# A nanobody against phage lambda head decoration protein D

Target sequence: MTTFTEVPRAGAFLLSEGNGSISREKITVVAGDVMPAGQVLGKITASGKLTAYNNAATDGSEAAVGILYGPLEASTDDRIAVAIVRVAEVEEAALTGFDEAARADLAAWLVICR

Starting nanobody (VHH): QVQLQESGGGLVQAGGSLRLSCAASGNTSSINVMGWYRQAPGKERELVAGINVAGTTKYADSVKGRFTISRDNAKNTVYLQMNSLKPEDTAVYYCAVFLPNFYPDSDSSEYWGQGTQVTVSS

This is the structural model for those sequences.
């Protein structure tokens, strides 16, 4: 039996955002594995750099702060990327790593998961 | 409809301070996130500071430790205290307020002030 799976495109999760670029920020993602568009991101308090949101973390990344706009390749270096960090509506089914704690975190800055 | 009234901009010497205020009026019951953005000539508008309804704040890296955002929810007013001003802080500063997008109508879920000029001389 055939199951169809599409790789998430940049911004495919995004239903609406603020005018211009006000919902987006250029951010630094730590070196590491590939991340898909729609990856929920947390912020490491010590460095201010972003990584995959992990509700069980203790380094600050247990709080969701944004959503990765486009896919990132694996790298041994930190990666410059764009994230949706405020004032946007997103489709939760298109997000990676999403949970109800992330929903609450993201809603605090009007990133509304539907 | 939300109307925003900004005040407090002007000319100041490097190292000085200014306090910006922005009062929201009109249909203000759903205002959630408030903030300050700035735009220098030839540059994109950038977030300076934001504050949510719970009082949690965010700051641009370039202003951390020098600027403080606060809000008075009863007055629907947001403030920006700007200390240790530098010439690179020179810009038009815009107040912005954002509403949840739960009740779409002909009105925007975002509202902006007209901007106030801040000029920091060396």
């Amino acid at each position: 039996m055939t199951t169809f799976t599409e790789v998430p495109r940049a911004g495919a999760f995004l239903l609406s955002e603020g005018n211009g670029s006000i919902s987006r920020e250029k951010i630094t993602v730590v070196a590491g594995d590939v991340m898909p568009a729609g990856q929920v991101l947390g912020k490491i308090t010590a460095s201010g750099k972003l990584t995959a949101y992990n509700n069980a973390a203790t380094d600050g990344s247990e709080a969701a702060v944004g959503i990765l706009y486009g896919p990132l390749e694996a790298s041994t270096d930190d990666r410059i990327a764009v994230a949706i960090v405020r004032v946007a509506e997103v489709e939760e089914a298109a997000l990676t790593g999403f949970d109800e704690a992330a929903r609450a975190d993201l809603a605090a800055w009007l990133v509304i998961c539907r | 409809q939300v109307q925003l009234q900004e005040s407090g901009g002007g000319l100041v010497q490097a190292g000085g301070s200014l306090r910006l205020s922005c009062a929201a009026s009109g249909n203000t019951s759903s205002i959630n996130v408030m903030g300050w953005y700035r735009q220098a000539p030839g540059k994109e508008r950038e977030l300076v500071a934001g504050i949510n309804v719970a009082g949690t704040t965010k700051y641009a890296d370039s202003v951390k430790g020098r600027f403080t955002i606060s809000r008075d929810n009863a007055k629907n007013t947001v403030y920006l205290q700007m200390n240790s001003l530098k010439p690179e802080d020179t810009a038009v500063y815009y107040c912005a307020v954002f509403l949840p997008n739960f009740y779409p109508d002909s009105d925007s879920s975002e509202y902006w002030g007209q901007g106030t000029q801040v000029t920091v001389s060396s």

The site on protein D combines a helix bearing A108 and W109, loop residues N19, I22, R86, V87 and L110, and strand residues such as E89 and I112. The nanobody begins with CDR1 against target W109 and L110, CDR2 around W109, and CDR3 spread from N19 to I112. Its framework also touches target I22 and R86. Numbering is sequential along each chain, with no antibody scheme applied.

All structures here are predictions, and every change in binding is computed from them rather than measured. Each candidate is compared with the working design, the best so far.

## G50->E

Nanobody G50, in CDR2, only grazes target W109. With glutamate here the candidate ranks better and becomes the working design.

E50 forms a salt bridge with target R86 and packs against both R86 and W109. This pairing probably outweighs its proximity to the like-charged target E25 and the loss of framework L47's contact with R86.

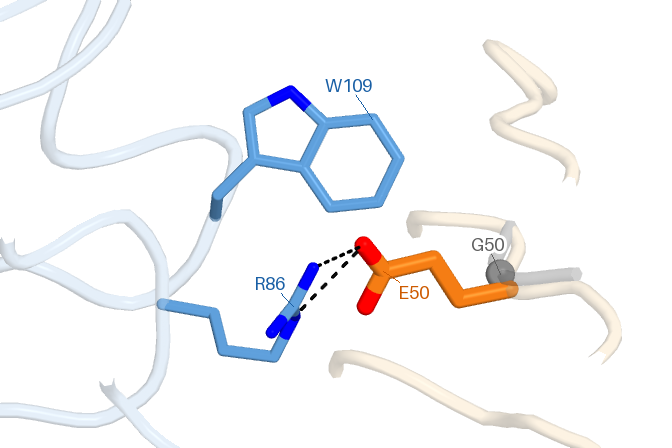
G50->E beside target R86 and W109, with the old side chain gray, the new one orange and target residues blue. These views use one predicted model apiece and draw its polar contacts as dashes; the text counts only contacts that most of the models share.

## K58->L

In CDR2, K58 lies against target W109, near the like-charged R86. Leucine is predicted to impair binding severely, and the working design keeps K58.

No reliable pose emerges. Removing a repulsion might seem helpful, but lysine's reach or charged tip apparently matters more.

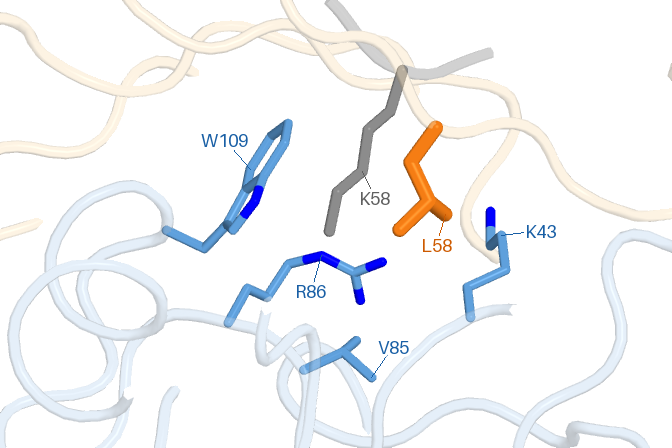
K58->L with target K43, V85, R86 and W109.

## T56->G/F98->L

T56 in CDR2 rests on target W109, and F98 in CDR3 on target I22 and V87. The pair of edits ranks better, and both are carried forward.

G56 hardly reaches W109, while L98 packs on R86 and V87. Nanobody F102 gains target V87 and A88, and nanobody E110 gains I22, although nanobody V33 loses target L110. The smaller residues may let CDR3 settle closer, but neither edit can be credited alone.

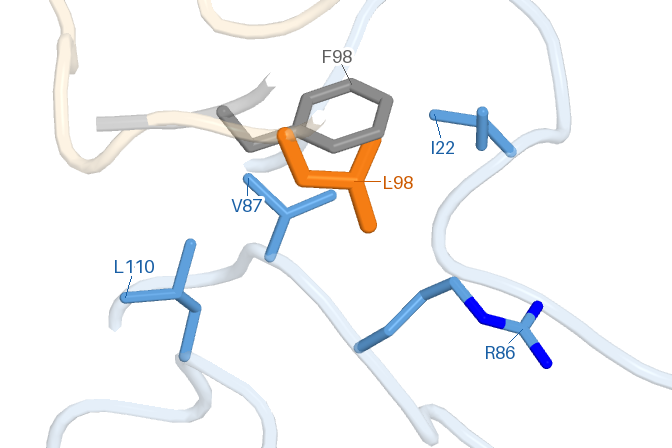
F98->L with target I22, R86, V87 and L110.

## L98->S/S108->D

Both positions belong to CDR3: L98 packs on target R86 and V87, and S108 brushes target N19. This candidate ranks far worse and is dropped.

The model cannot place it with confidence. Serine gives up most of leucine's nonpolar surface, a plausible cause, though the added aspartate could contribute.

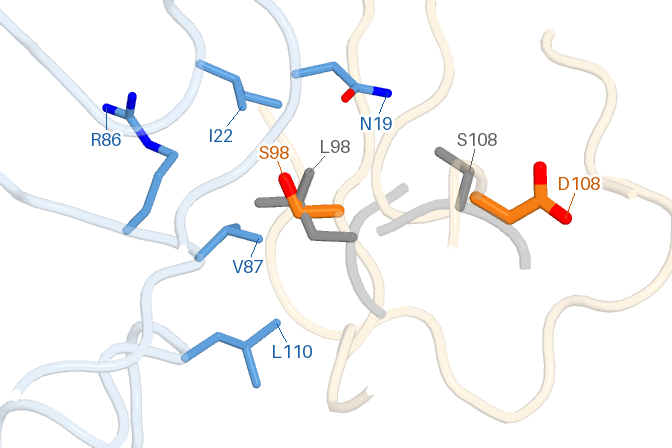
L98->S/S108->D with target N19, I22, R86, V87 and L110.

## E50->G

Nanobody E50 pairs with target R86 and leans on W109, with target E25 nearby. Restoring glycine is predicted to impair binding sharply, so E50 stays.

No dependable pose remains. Glycine can supply neither the salt bridge nor the packing, which supports the view that this glutamate anchors CDR2.

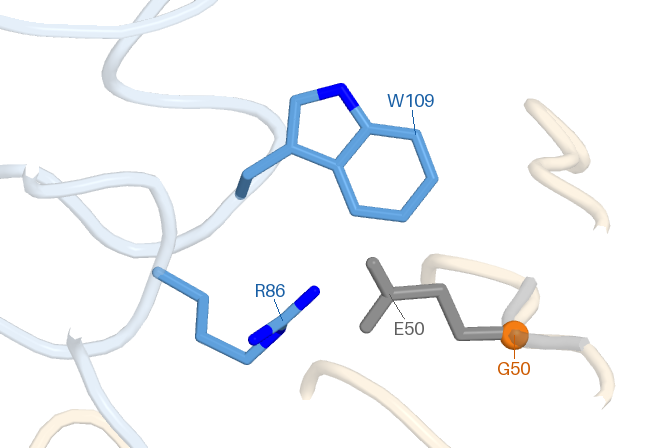
E50->G, laid onto the earlier design's pose, with target R86 and W109.

## F102->S

The CDR3 residue F102 covers target V87, A88, E89 and I112. With serine in its place, the candidate ranks worse and is set aside.

S102 makes no lasting contact. Nanobody V33 and Y37 pick up target L110 and I22, and nanobody N101 hydrogen-bonds to target S16, but these gains apparently cannot replace a broad ring on a largely nonpolar patch.

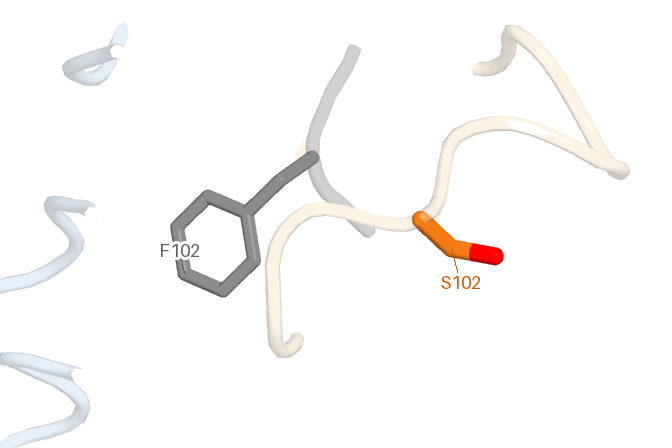
F102->S, with the old binder laid onto the new pose and no target residue close enough to be drawn.

## L98->V

Valine shortens the nanobody side chain that meets target R86 and V87. The result ranks much worse, and L98 remains.

There is no trustworthy pose to inspect. Since valine is also hydrophobic, the likely problem is shape: it reaches less far and branches next to the backbone.

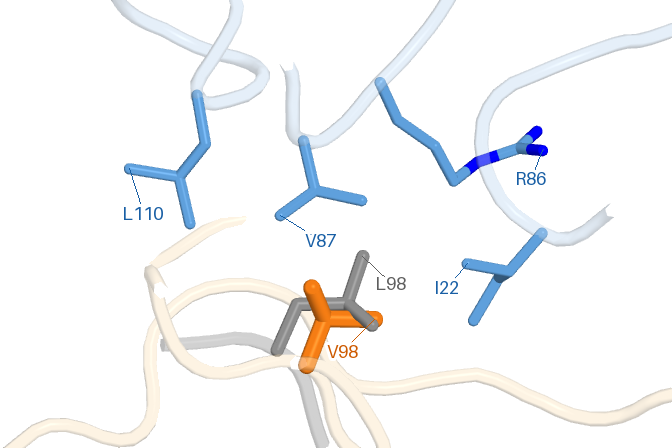
L98->V with target I22, R86, V87 and L110.

## K58->R

Nanobody K58 packs against target W109. Arginine is predicted to improve binding and joins the working design.

R58 keeps the W109 contact and adds hydrogen bonds to the backbone of target V65 and V85. Its long side chain ends in several hydrogen-bond donors, well suited to backbone carbonyls, and these bonds probably repay the cost of sitting near target R86. Elsewhere, nanobody E50 is no longer close to target E25, and nanobody P100 leaves target L110.

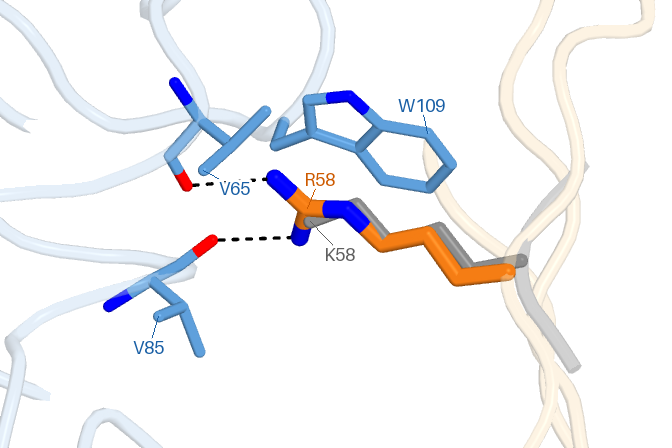
K58->R with target V65, V85 and W109.

## N32->Y

In CDR1, N32 sits against target L110. Tyrosine ranks worse and is not adopted.

Y32 still packs on L110, and nanobody P100 regains that residue too. The larger ring finds no new partner, but the contacts do not explain the decline.

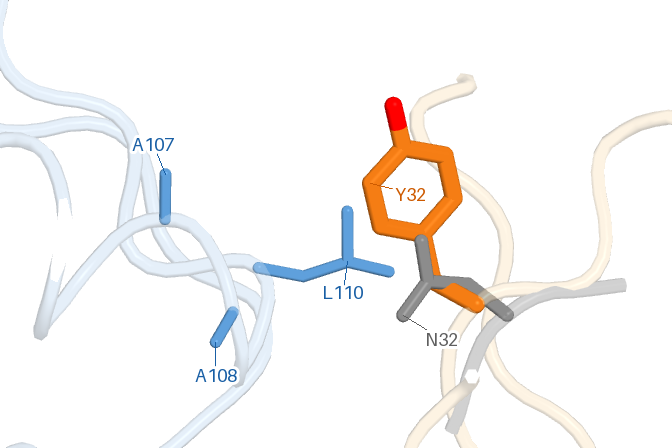
N32->Y with target A107, A108 and L110.

## L98->D

In the working design, L98 touches target I22, R86 and V87. Aspartate is predicted to impair binding greatly, and leucine is retained.

The complex has no convincing pose. An acid near R86 may look attractive, but it would probably be stripped of water beside I22 and V87 while offering them little packing.

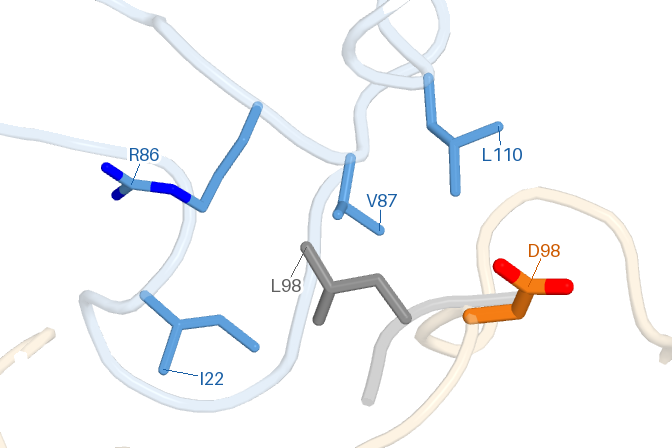
L98->D with target I22, R86, V87 and L110.

## R58->Y

Nanobody R58 hydrogen-bonds to the backbone of target V65 and V85 and packs on W109. The tyrosine candidate ranks far worse, leaving R58 in place.

Y58 merely skims target E25, K26 and W109. Nanobody V33, Y37 and P100 gain contacts, yet the backbone bonds are gone. The rigid ring seems unable to follow arginine's path.

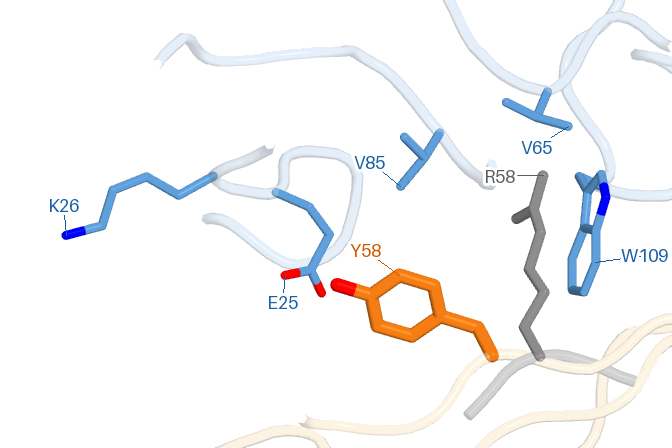
R58->Y with target E25, K26, V65, V85 and W109.

## R58->S

Here a small polar residue replaces the nanobody arginine that spans target W109, V65 and V85. The predicted effect is a large impairment of binding, and the edit is discarded.

S58 still touches W109 but makes neither backbone bond, presumably because it is too short. Nanobody E110 also loses its hydrogen bonds to target N19. New contacts, including a backbone bond between nanobody V53 and target A108, do not appear to compensate.

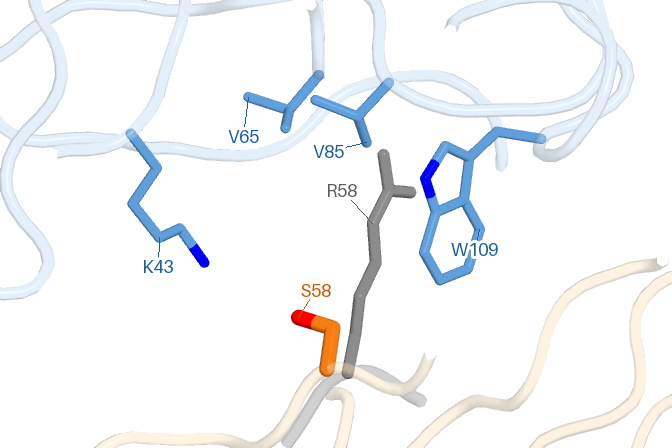
R58->S with target K43, V65, V85 and W109.

## R58->I/L98->I

Isoleucine replaces both R58, which meets target V65, V85 and W109, and L98, which meets target I22, R86 and V87. The candidate ranks much worse, and neither edit is kept.

No credible pose is found. I58 has no side-chain hydrogen-bond donor, and I98 shares valine's branching near the backbone, so either could be responsible.

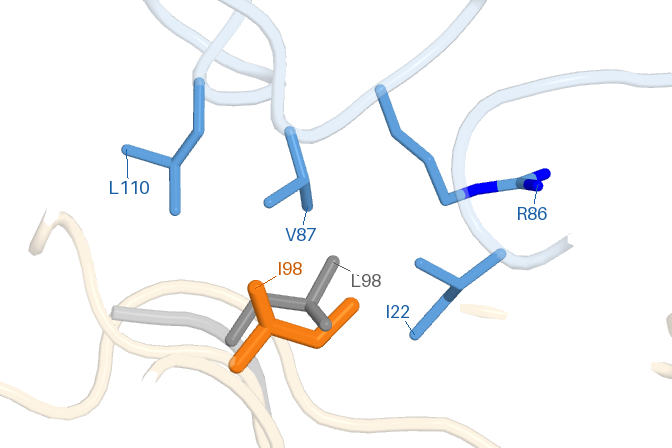
L98->I with target I22, R86, V87 and L110.

## E50->F/G56->V

Within CDR2, E50 bridges to target R86 and packs on W109, which G56 barely reaches. Together the edits are predicted to impair binding heavily, so the working design stands.

The pose is uncertain. Phenylalanine cannot form the salt bridge, and valine may crowd or stiffen the loop, but their effects cannot be separated.

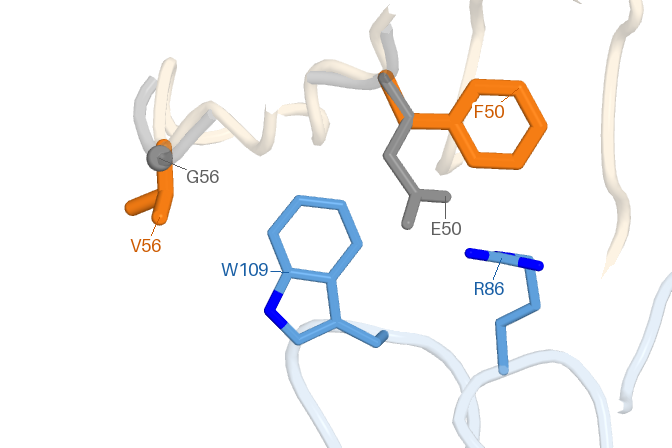
E50->F/G56->V with target R86 and W109.

## L98->E/F102->V

In CDR3, L98 contacts target I22, R86 and V87, while F102 covers target V87, A88, E89 and I112. This combination ranks far worse and is rejected.

E98 touches the same residues as leucine but forms no salt bridge with R86, and V102 has no stable contact. A charge against nonpolar neighbors and the missing ring may both be costly, though neither edit is tested alone.

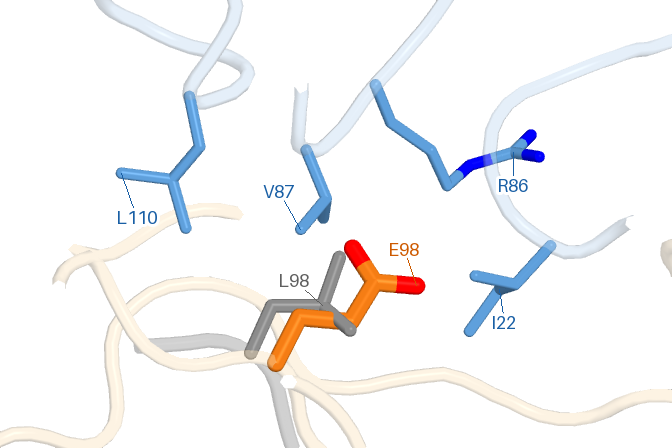
L98->E with target I22, R86, V87 and L110.

## V33->D/S109->M

V33 in CDR1 packs on target W109, and S109 in CDR3 lightly touches target G18 and V87. A steep impairment of binding is predicted, and both edits are left out.

The model settles on no firm pose. Aspartate is a poor partner for a tryptophan face, but the bulkier methionine could also disturb CDR3.

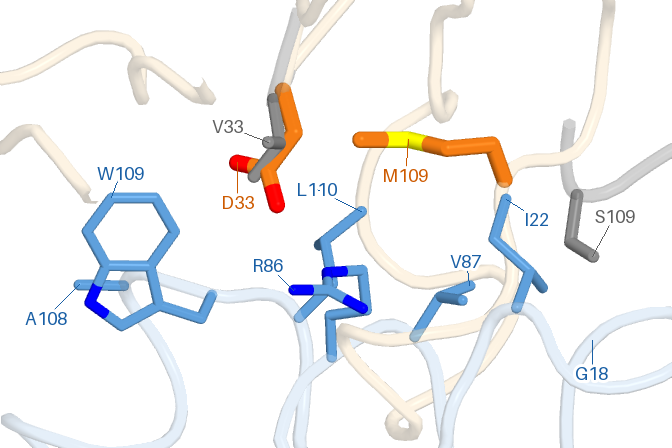
V33->D/S109->M, laid onto the earlier design's pose, with target G18, I22, R86, V87, A108, W109 and L110.

## The resulting design

The best design overall carries G50->E/T56->G/K58->R/F98->L. It ranks far better than the starting nanobody, and its interface is predicted with confidence.

Final sequence: QVQLQESGGGLVQAGGSLRLSCAASGNTSSINVMGWYRQAPGKERELVAEINVAGGTRYADSVKGRFTISRDNAKNTVYLQMNSLKPEDTAVYYCAVLLPNFYPDSDSSEYWGQGTQVTVSS

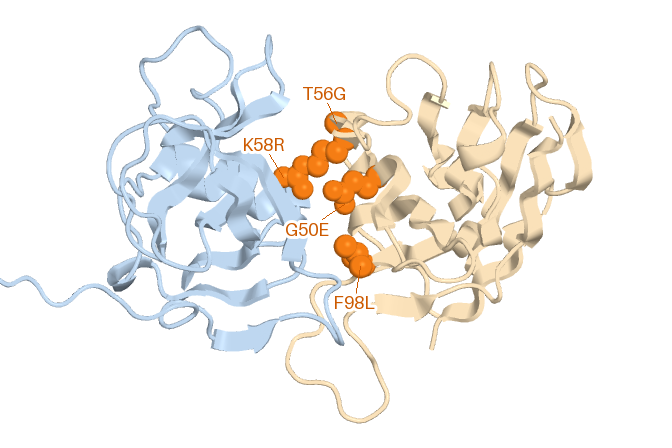
The whole final complex, with the target pale blue, the nanobody pale orange and side chains that differ from the start as orange spheres.

## What protein D asks of a binder

The predictions favor two polar anchors in CDR2, both resting on target W109. Nanobody position 50 is best served by glutamate, paired with target R86. Position 58 calls for a long, basic side chain, preferably arginine, which reaches the backbone of target V65 and V85 despite the positive charge nearby.

In CDR3, they favor nonpolar side chains of the right shape: leucine at 98 against target I22, R86 and V87, and phenylalanine at 102 across V87, A88, E89 and I112. Glycine at 56 accompanies the leucine, though its own contribution is unresolved. Around this core, nanobody N32, V33 and N52 meet the target's A108 to L110 stretch, nanobody E110 hydrogen-bonds to target N19, and framework W112 packs on target I22.

The modelled results argue against removing the acid at 50, placing an uncharged residue at 58, shrinking 102 or putting tyrosine at 32. Position 98 fares poorly with valine or aspartate, so neither hydrophobicity alone nor a charge opposite to target R86 appears to substitute for a close fit.